The target is a serine protease from Pseudomonas.

Target sequence: MDHSESIISGIVNAVVTALRSTGFFESAENAIVSAPYRKHIIWLKKRSDEASLEVLIKAEITRSVDCNVTTTLPGRLHKESLGYFRLDLPITLSTRKGCPVTHEETVSLVLTDNTFDYSSRQPIVIHAHEHIDISYAIEKKRAAISG

Starting binder sequence: SLRAILEVLKESIEKILKRLSKKYKIVYKLAEKLIKEVMKAKTPEEAMKIIEKYFKKFQKEGMDDVEDDDEAHELLQEIMTVMLEAYFALLQ

Computed backbone of the complex, before any changes:
Amino acid sequence: MDHSESIISGIVNAVVTALRSTGFFESAENAIVSAPYRKHIIWLKKRSDEASLEVLIKAEITRSVDCNVTTTLPGRLHKESLGYFRLDLPITLSTRKGCPVTHEETVSLVLTDNTFDYSSRQPIVIHAHEHIDISYAIEKKRAAISG
Amino acid sequence: SLRAILEVLKESIEKILKRLSKKYKIVYKLAEKLIKEVMKAKTPEEAMKIIEKYFKKFQKEGMDDVEDDDEAHELLQEIMTVMLEAYFALLQ
């Protein structure tokens, strides 16, 4: 177990708690509840082999499904200031039949531009719609074919 | 409020710096300059620009300063996380 990861989590929790005690989060919590986005901050451990690694961002969405035929377009990570990204709920196209039955389904979203160089020097920050679950995988870069 | 967010930012960074070896002069210098400038900010937008400016300096100059010390590297990550949280609090 990496004790520094526990320390980082403790400091972050203390900052959030302190902001809450000032009354800041009463308005922000209401905005967060009414605002449909969650913040994902990904810090990667320092490694000697970072240059050979990449990070693949993955996303899943859980949705209610009925007898209508649906097509979900790829999601796009929109780059913002400080290099953080926004991931909006993807556009879903659907027929409009009267369907009496629904069920839940979890699907992987196809993402464009979801590959990042591995770096412990800066975080990957994603503000994703609240119905989107973010995860990541660390993989080795494919060998470059240089000319 | 603006003032409350900035006071928390200042206090959090100062607590983290107490755990950082004093030999990391560049990190200490960047943190001191950040705090001096950001506490003078009159608007959230001004504060956010100052935070962004120093975040970029920490990413380059700060990370170079602590390059060979994993504990110091993680403490700098903590400082940068606190800056991000303040930035997003001001953004709202």
């Amino acid at each position: 177990m990496d004790h520094s990861e526990s320390i980082i989590s403790g400091i972050v929790n203390a900052v959030v708690t302190a902001l809450r005690s000032t009354g800041f989060f009463e308005s922000a919590e209401n905005a967060i509840v009414s605002a449909p986005y969650r913040k994902h901050i990904i810090w990667l451990k320092k490694r000697s082999d970072e240059a050979s690694l990449e990070v693949l961002i993955k996303a899943e969405i859980t949705r209610s499904v009925d007898c209508n035929v649906t097509t979900t377009l790829p999601g796009r990570l929109h780059k913002e200031s400080l290099g953080y990204f926004r991931l909006d709920l993807p556009i879903t196209l659907s027929t409009r039949k009267g369907c009496p039955v629904t069920h839940e389904e979890t699907v992987s979203l196809v993402l464009t531009d979801n590959t990042f160089d591995y770096s412990s020097r800066q975080p990957i920050v994603i503000h994703a719609h609240e119905h989107i679950d973010i995860s990541y995988a660390i993989e080795k870069k494919r060998a470059a074919i240089s000319g | 409020s603006l003032r409350a967010i900035l006071e928390v930012l200042k206090e959090s960074i100062e607590k983290i710096l107490k755990r950082l070896s004093k030999k990391y002069k560049i990190v200490y210098k960047l943190a001191e300059k950040l705090i001096k400038e950001v506490m003078k900010a009159k608007t959230p937008e001004e504060a956010m620009k100052i935070i962004e400016k120093y975040f970029k300096k920490f990413q380059k100059e700060g990370m170079d300063d602590v390059e060979d010390d994993d504990e110091a590297h993680e403490l700098l990550q903590e400082i940068m996380t606190v800056m991000l949280e303040a930035y997003f609090a001001l953004l709202q």

All structures and outcomes here are computed predictions, with nothing measured.

## Design 1: H73N/V82Y

Both substitutions lie in the binder's fourth helix, where H73 rests against target K46 and S120, and V82 against target V15. Introduce them and you get a predicted decline in binding. Neither new residue holds a contact, the pose shifts, and binder Q59 stops packing against target Q122. Asparagine may be too short, or tyrosine too bulky. The starting sequence remains the working design.

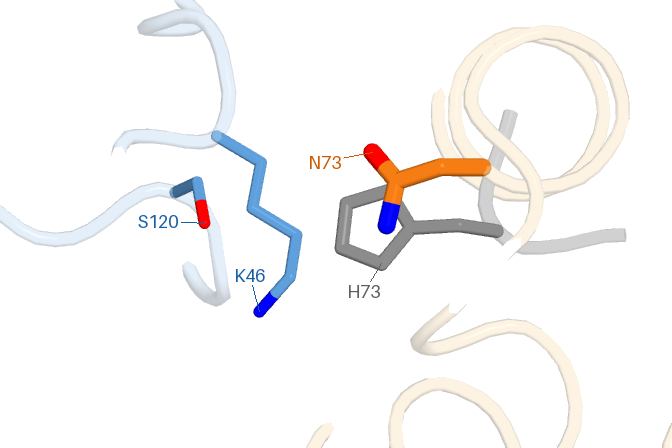
H73N beside target K46 and S120, with the old side chain gray, the new one orange and target residues blue. In every panel, a dashed line is a polar contact in that particular model; the description keeps to bonds found in a majority of the models.

## Design 2: Q59M/E74Y

Q59, in helix 3, hydrogen-bonds to target R121 and Q122 and packs against the latter; E74 hydrogen-bonds to target S4. Predicted affinity comes back flat, so neither substitution is kept. M59 retains only the packing, and Y74 has no lasting partner. Those hydrogen bonds look dispensable, though a new one from binder H73 to the target S120 backbone may compensate.

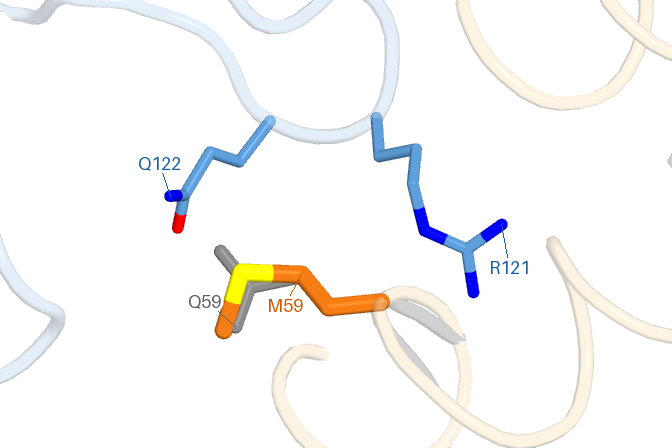
Q59M near target R121 and Q122, with the old binder overlaid on the new pose.

## Design 3: K60D/E78W

K60 makes a backbone hydrogen bond with target R121, and E78 lies against target I8. The computed verdict is detrimental, and the pair is dropped. D60 preserves the bond and W78 adds contact with target V12, so the contacts don't explain the decline.

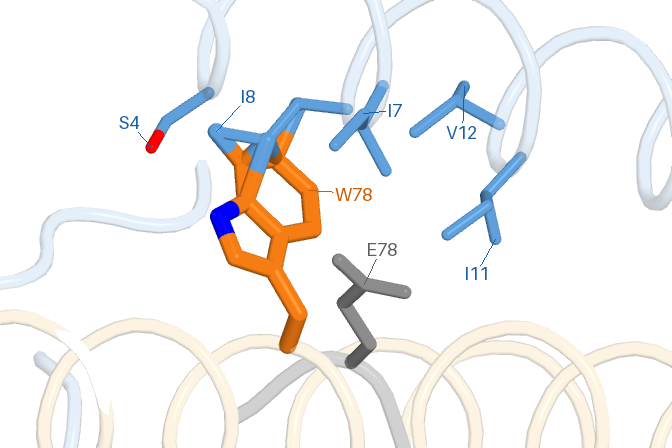
E78W with target S4, I7, I8, I11 and V12.

## Design 4: Q59I/L91M

Q59 still sits against target R121 and Q122, while L91, late in helix 4, grazes target Y84. Make these substitutions and predicted binding improves, giving a new working design. I59 keeps the backbone bond to R121 and the packing on Q122, M91 settles against Y84, and binder H73 bonds to the target S120 backbone. Better nonpolar packing at either position could be responsible.

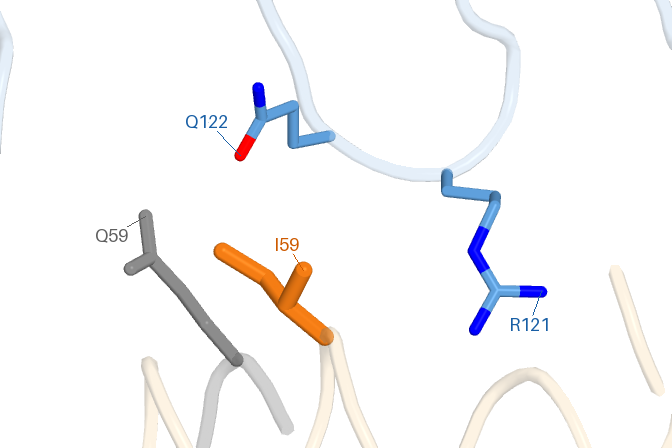
Q59I beside target R121 and Q122.

## Design 5: F55Y/D68K

F55, in helix 3, covers target L82 and P123; loop residue D68 only brushes target K46. Predicted affinity goes up, and both substitutions carry forward. Y55 packs against L82 alone, and K68 remains marginal to K46, so the contacts offer no clear reason for the gain.

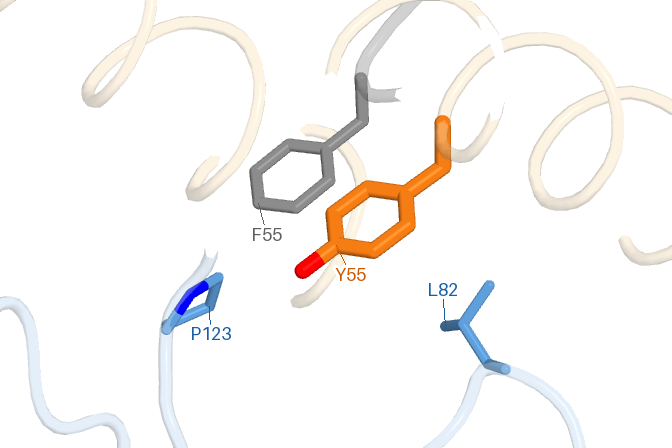
F55Y with target L82 and P123.

## Design 6: E11R/S21D

Neither E11, in helix 1, nor loop residue S21 regularly touches the target. The pair is judged harmful to predicted binding and is discarded. The replacements make no contacts either, so any cause is probably indirect, perhaps through the binder's own charge interactions.

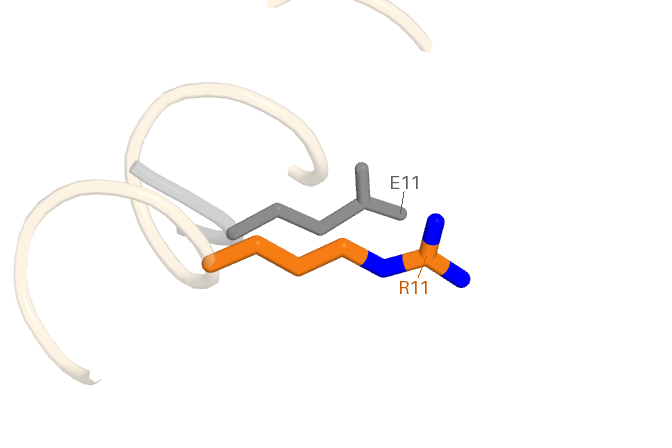
E11R, with no target residue near enough to draw.

## Design 7: M63I/M80K

M63, in helix 3, and M80, in helix 4, both press against target W43, with M63 also reaching target R121. Replace them and you get a steep fall in predicted binding, so both methionines stay. The binder can no longer be placed reliably. Plausibly, branched isoleucine cannot mold around the indole as methionine does, or lysine brings charge into a greasy patch.

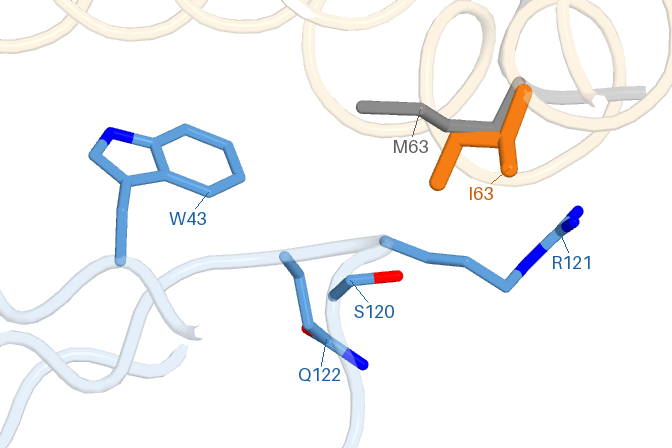
M63I overlaid on the earlier design's pose, with target W43, S120, R121 and Q122.

## Design 8: Y55W/H73E

Y55 leans on target L82, and H73 both packs against target S120 and hydrogen-bonds to its backbone. Predicted affinity is down, and the working design stands. The pose shifts, W55 trades L82 for target P123, and E73 only skims target K46 and S120. Glutamate lacks histidine's ring and hydrogen-bond donor, which may matter, though the larger tryptophan could also displace the binder.

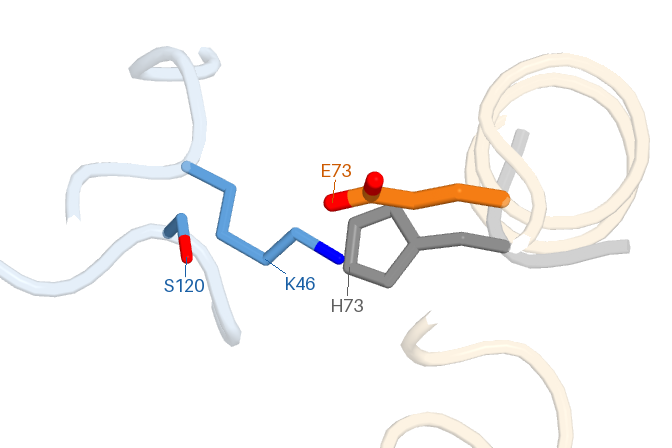
H73E beside target K46 and S120.

## Design 9: I5V/M91L

I5, in helix 1, now has no regular target contact, and M91 only grazes target Y84. The computed verdict is inconsequential, and neither is adopted. V5 picks up target L19, while L91 stays peripheral. Restoring leucine at little apparent cost hints that Q59I mattered more in design 4, though I5V could mask a loss.

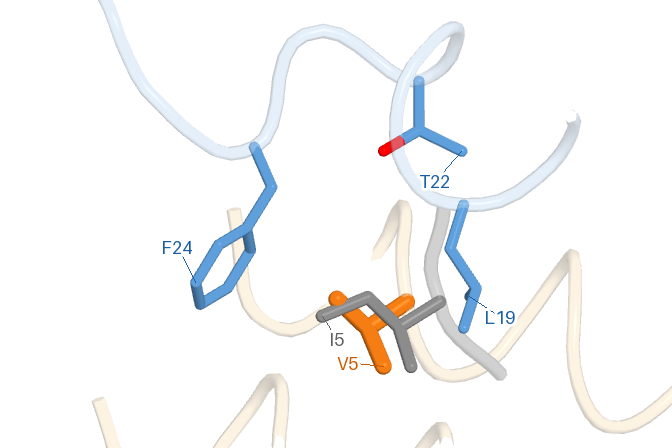
I5V with target L19, T22 and F24.

## Design 10: D65E/V82A

D65, in helix 3, holds no target contact, and V82 now just brushes target V15. Introduce these two and predicted binding improves; both join the working design. Neither new residue engages the target, but the pose shifts. Binder K60 loses its bond to target R121, while binder Y55, L84 and E85 gain packing on target P123, V125 and K39, respectively. A smaller residue at 82 may let the helix settle, consistent with the bulky tyrosine of design 1, but D65E could contribute too.

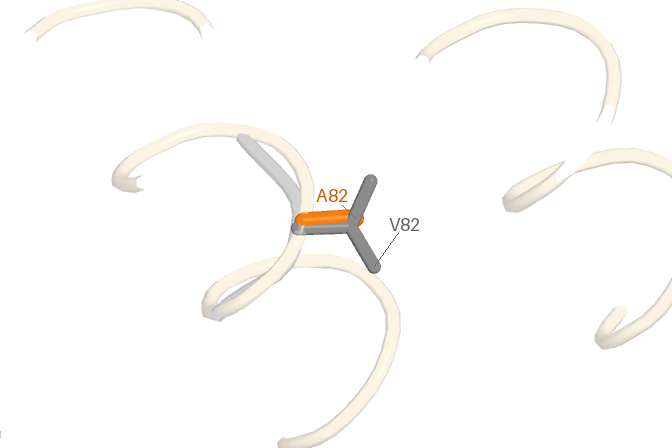
V82A with the old binder overlaid on the new pose and no target residue near enough to draw.

## Design 11: K56Q/M91Q

K56, in helix 3, lightly touches target S81, and M91 skirts target Y84 and H127. Predicted affinity drops, and the pair is set aside. Q56 has no partner, and although Q91 hydrogen-bonds to Y84, the three packing contacts just gained disappear. One exposed hydrogen bond probably cannot repay that loss.

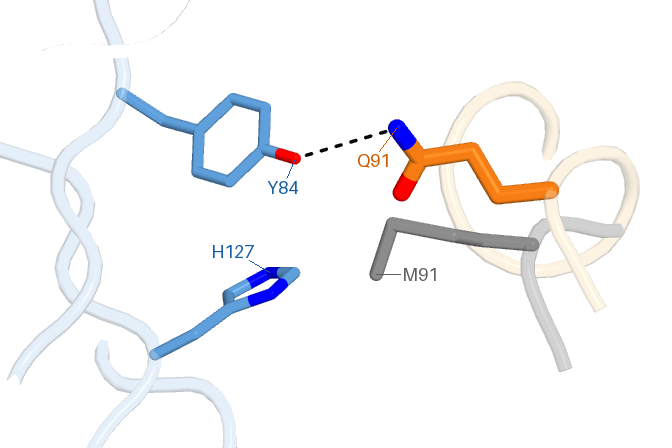
M91Q beside target Y84 and H127.

## Design 12: S1D/K56Y

S1, at the binder's N terminus, has no target partner, and K56 again grazes target S81. The prediction is unfavorable, so neither is kept. D1 stays unengaged, while Y56 packs against target L82 and hydrogen-bonds to the backbone of L82 and G83. Binder E85 loses its packing on target K39, but the contacts give no convincing explanation.

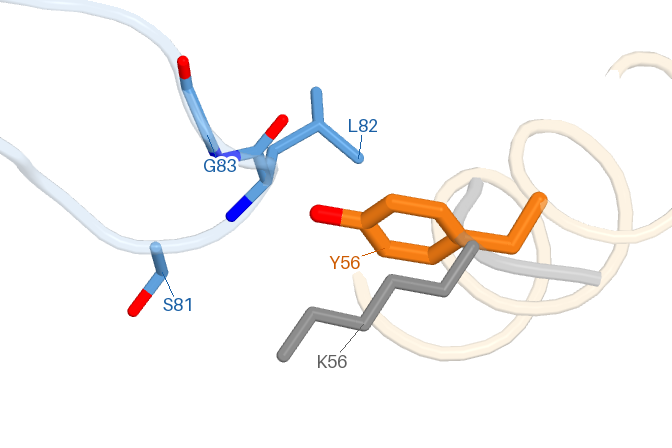
K56Y with target S81, L82 and G83.

## Design 13: E11R/F88G

E11 is clear of the target, whereas F88, in helix 4, nestles among target K39, Y84, V125 and H127. Substitute both and predicted binding falls sharply, leaving the working design as it was. R11 touches nothing, and G88 barely reaches K39. Glycine empties the pocket and tends to destabilize helices, making it the likelier cause, although E11R also featured in the decline of design 6.

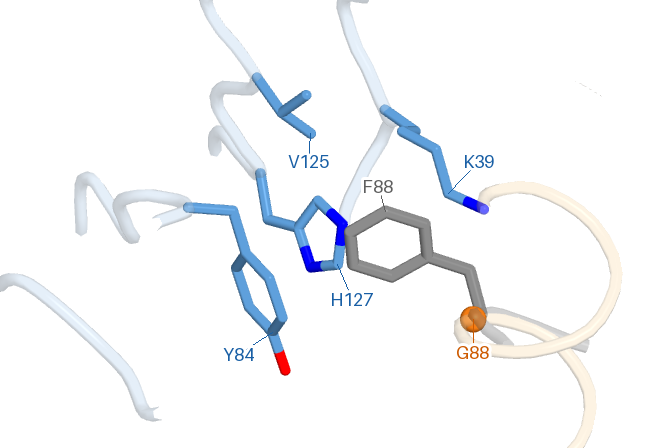
F88G with target K39, Y84, V125 and H127.

## Design 14: E67Q/E85Y

E67 makes a backbone hydrogen bond with target K46, and E85 packs and forms a salt bridge with target K39. Predicted affinity is far lower, and both glutamates stay. Q67 merely rests against K46, Y85 moves to target I41, and the pose shifts, with binder L84 losing target V125. Removing acids beside two target lysines probably costs electrostatic anchoring.

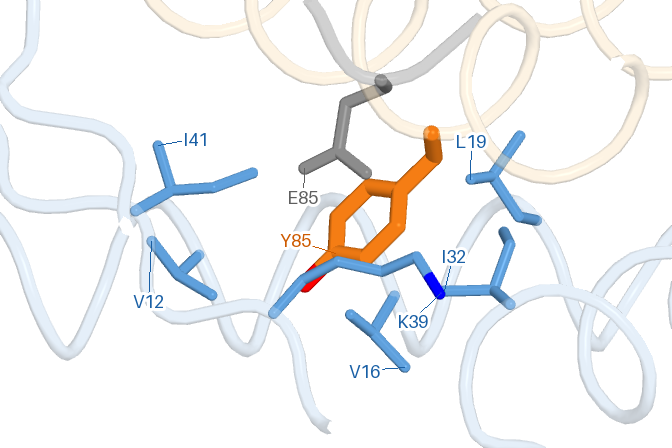
E85Y among target V12, V16, L19, I32, K39 and I41.

## Design 15: A4R/Q77K

A4, in helix 1, is now free of the target, while Q77, in helix 4, lies against target W43. The computed verdict is neutral, and the pair is not retained. R4 finds no partner, and K77 still packs against W43, suggesting that the aliphatic stem matters more here than the tip.

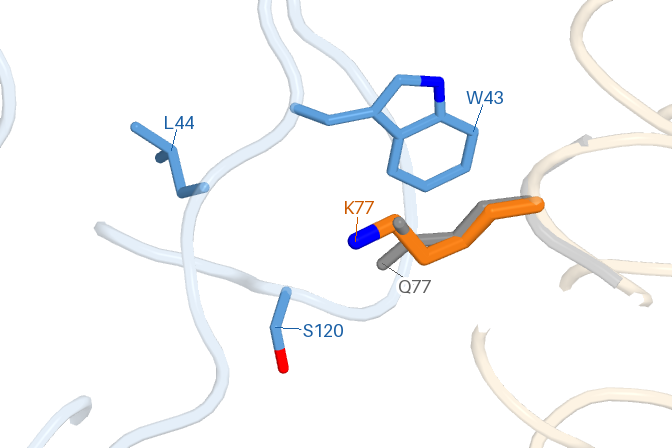
Q77K with target W43, L44 and S120.

## Design 16: M80F/L84V

M80 sits against target W43, and L84, a helical turn away, against target I41 and V125. Swap these and you get a large predicted loss of binding, so both are rejected. The replacements keep the same partners, and binder E67 even gains a salt bridge to target R121. Contacts alone don't account for this; rigid phenylalanine or shorter valine may simply fit less snugly.

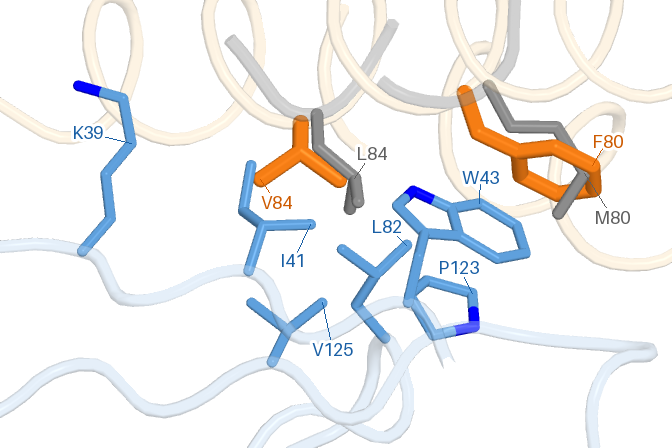
M80F and L84V with target K39, I41, W43, L82, P123 and V125.

## Design 17: E52I/A89L

E52, in helix 3, lies against target L82, and A89, in helix 4, grazes target I32. Predicted affinity is sharply down, and neither carries forward. I52 still meets L82, and L89 holds no target contact. So little changes at the interface that the size of the loss is unexplained.

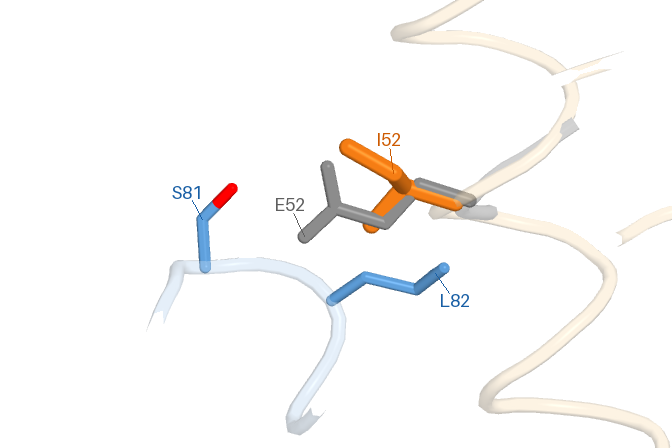
E52I beside target S81 and L82.

## Design 18: E11K/F88M

E11 remains away from the target, and F88 occupies the pocket of target K39, Y84, V125 and H127. The computed verdict is strongly detrimental, and the pair is dropped. K11 makes no contact. M88 reaches the same pocket residues, but binder Y55, L84 and E85 each lose some packing. A flat, rigid ring probably seats the helix better, though both substitutions at 88 came with a charge reversal at 11.

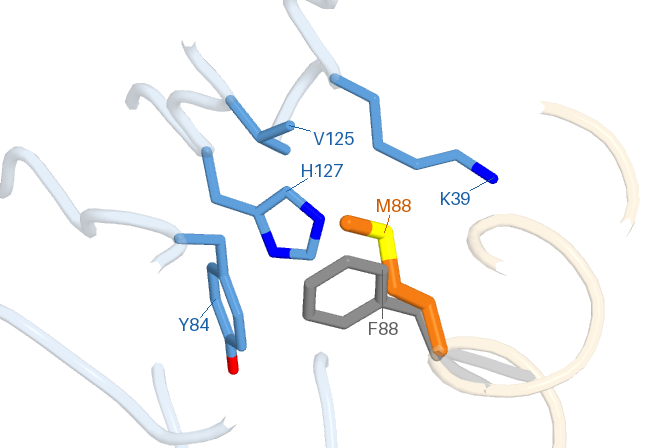
F88M with target K39, Y84, V125 and H127, the old binder overlaid on the new pose.

## What the target wants

The best overall is design 10, carrying F55Y/Q59I/D65E/D68K/V82A/L91M. It has a confidently modelled interface and is predicted to bind far better than the start.

Final sequence: SLRAILEVLKESIEKILKRLSKKYKIVYKLAEKLIKEVMKAKTPEEAMKIIEKYYKKFIKEGMDEVEKDDEAHELLQEIMTAMLEAYFALMQ

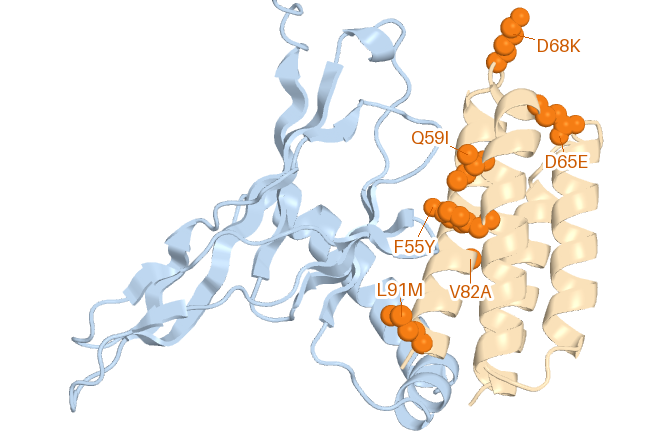
The final complex, with the target pale blue, the binder pale orange and substituted side chains as orange spheres.

The predictions favor a closely fitted nonpolar face on binder helices 3 and 4, although paired substitutions leave individual credit uncertain. They favor phenylalanine at 88 for the pocket beside target Y84, leucine at 84 against target I41 and V125, and flexible methionines at 63 and 80 around target W43, which also takes a hydrogen bond from binder T81. Tyrosine at 55 suits target L82 and P123, and isoleucine at 59 suits target Q122.

Around that core, the favored design pairs binder acids with target bases: E85 with K39, D64 with R121 and D70 with K46. It keeps binder E67 near target K46, H73 bonded to the target S120 backbone, and a small residue at 82.

The predictions argue against removing the ring at 88, reshaping or charging the methionine patch, neutralizing the acids facing target lysines, or adding bulk and hydrogen bonds at the rim just because they make new contacts.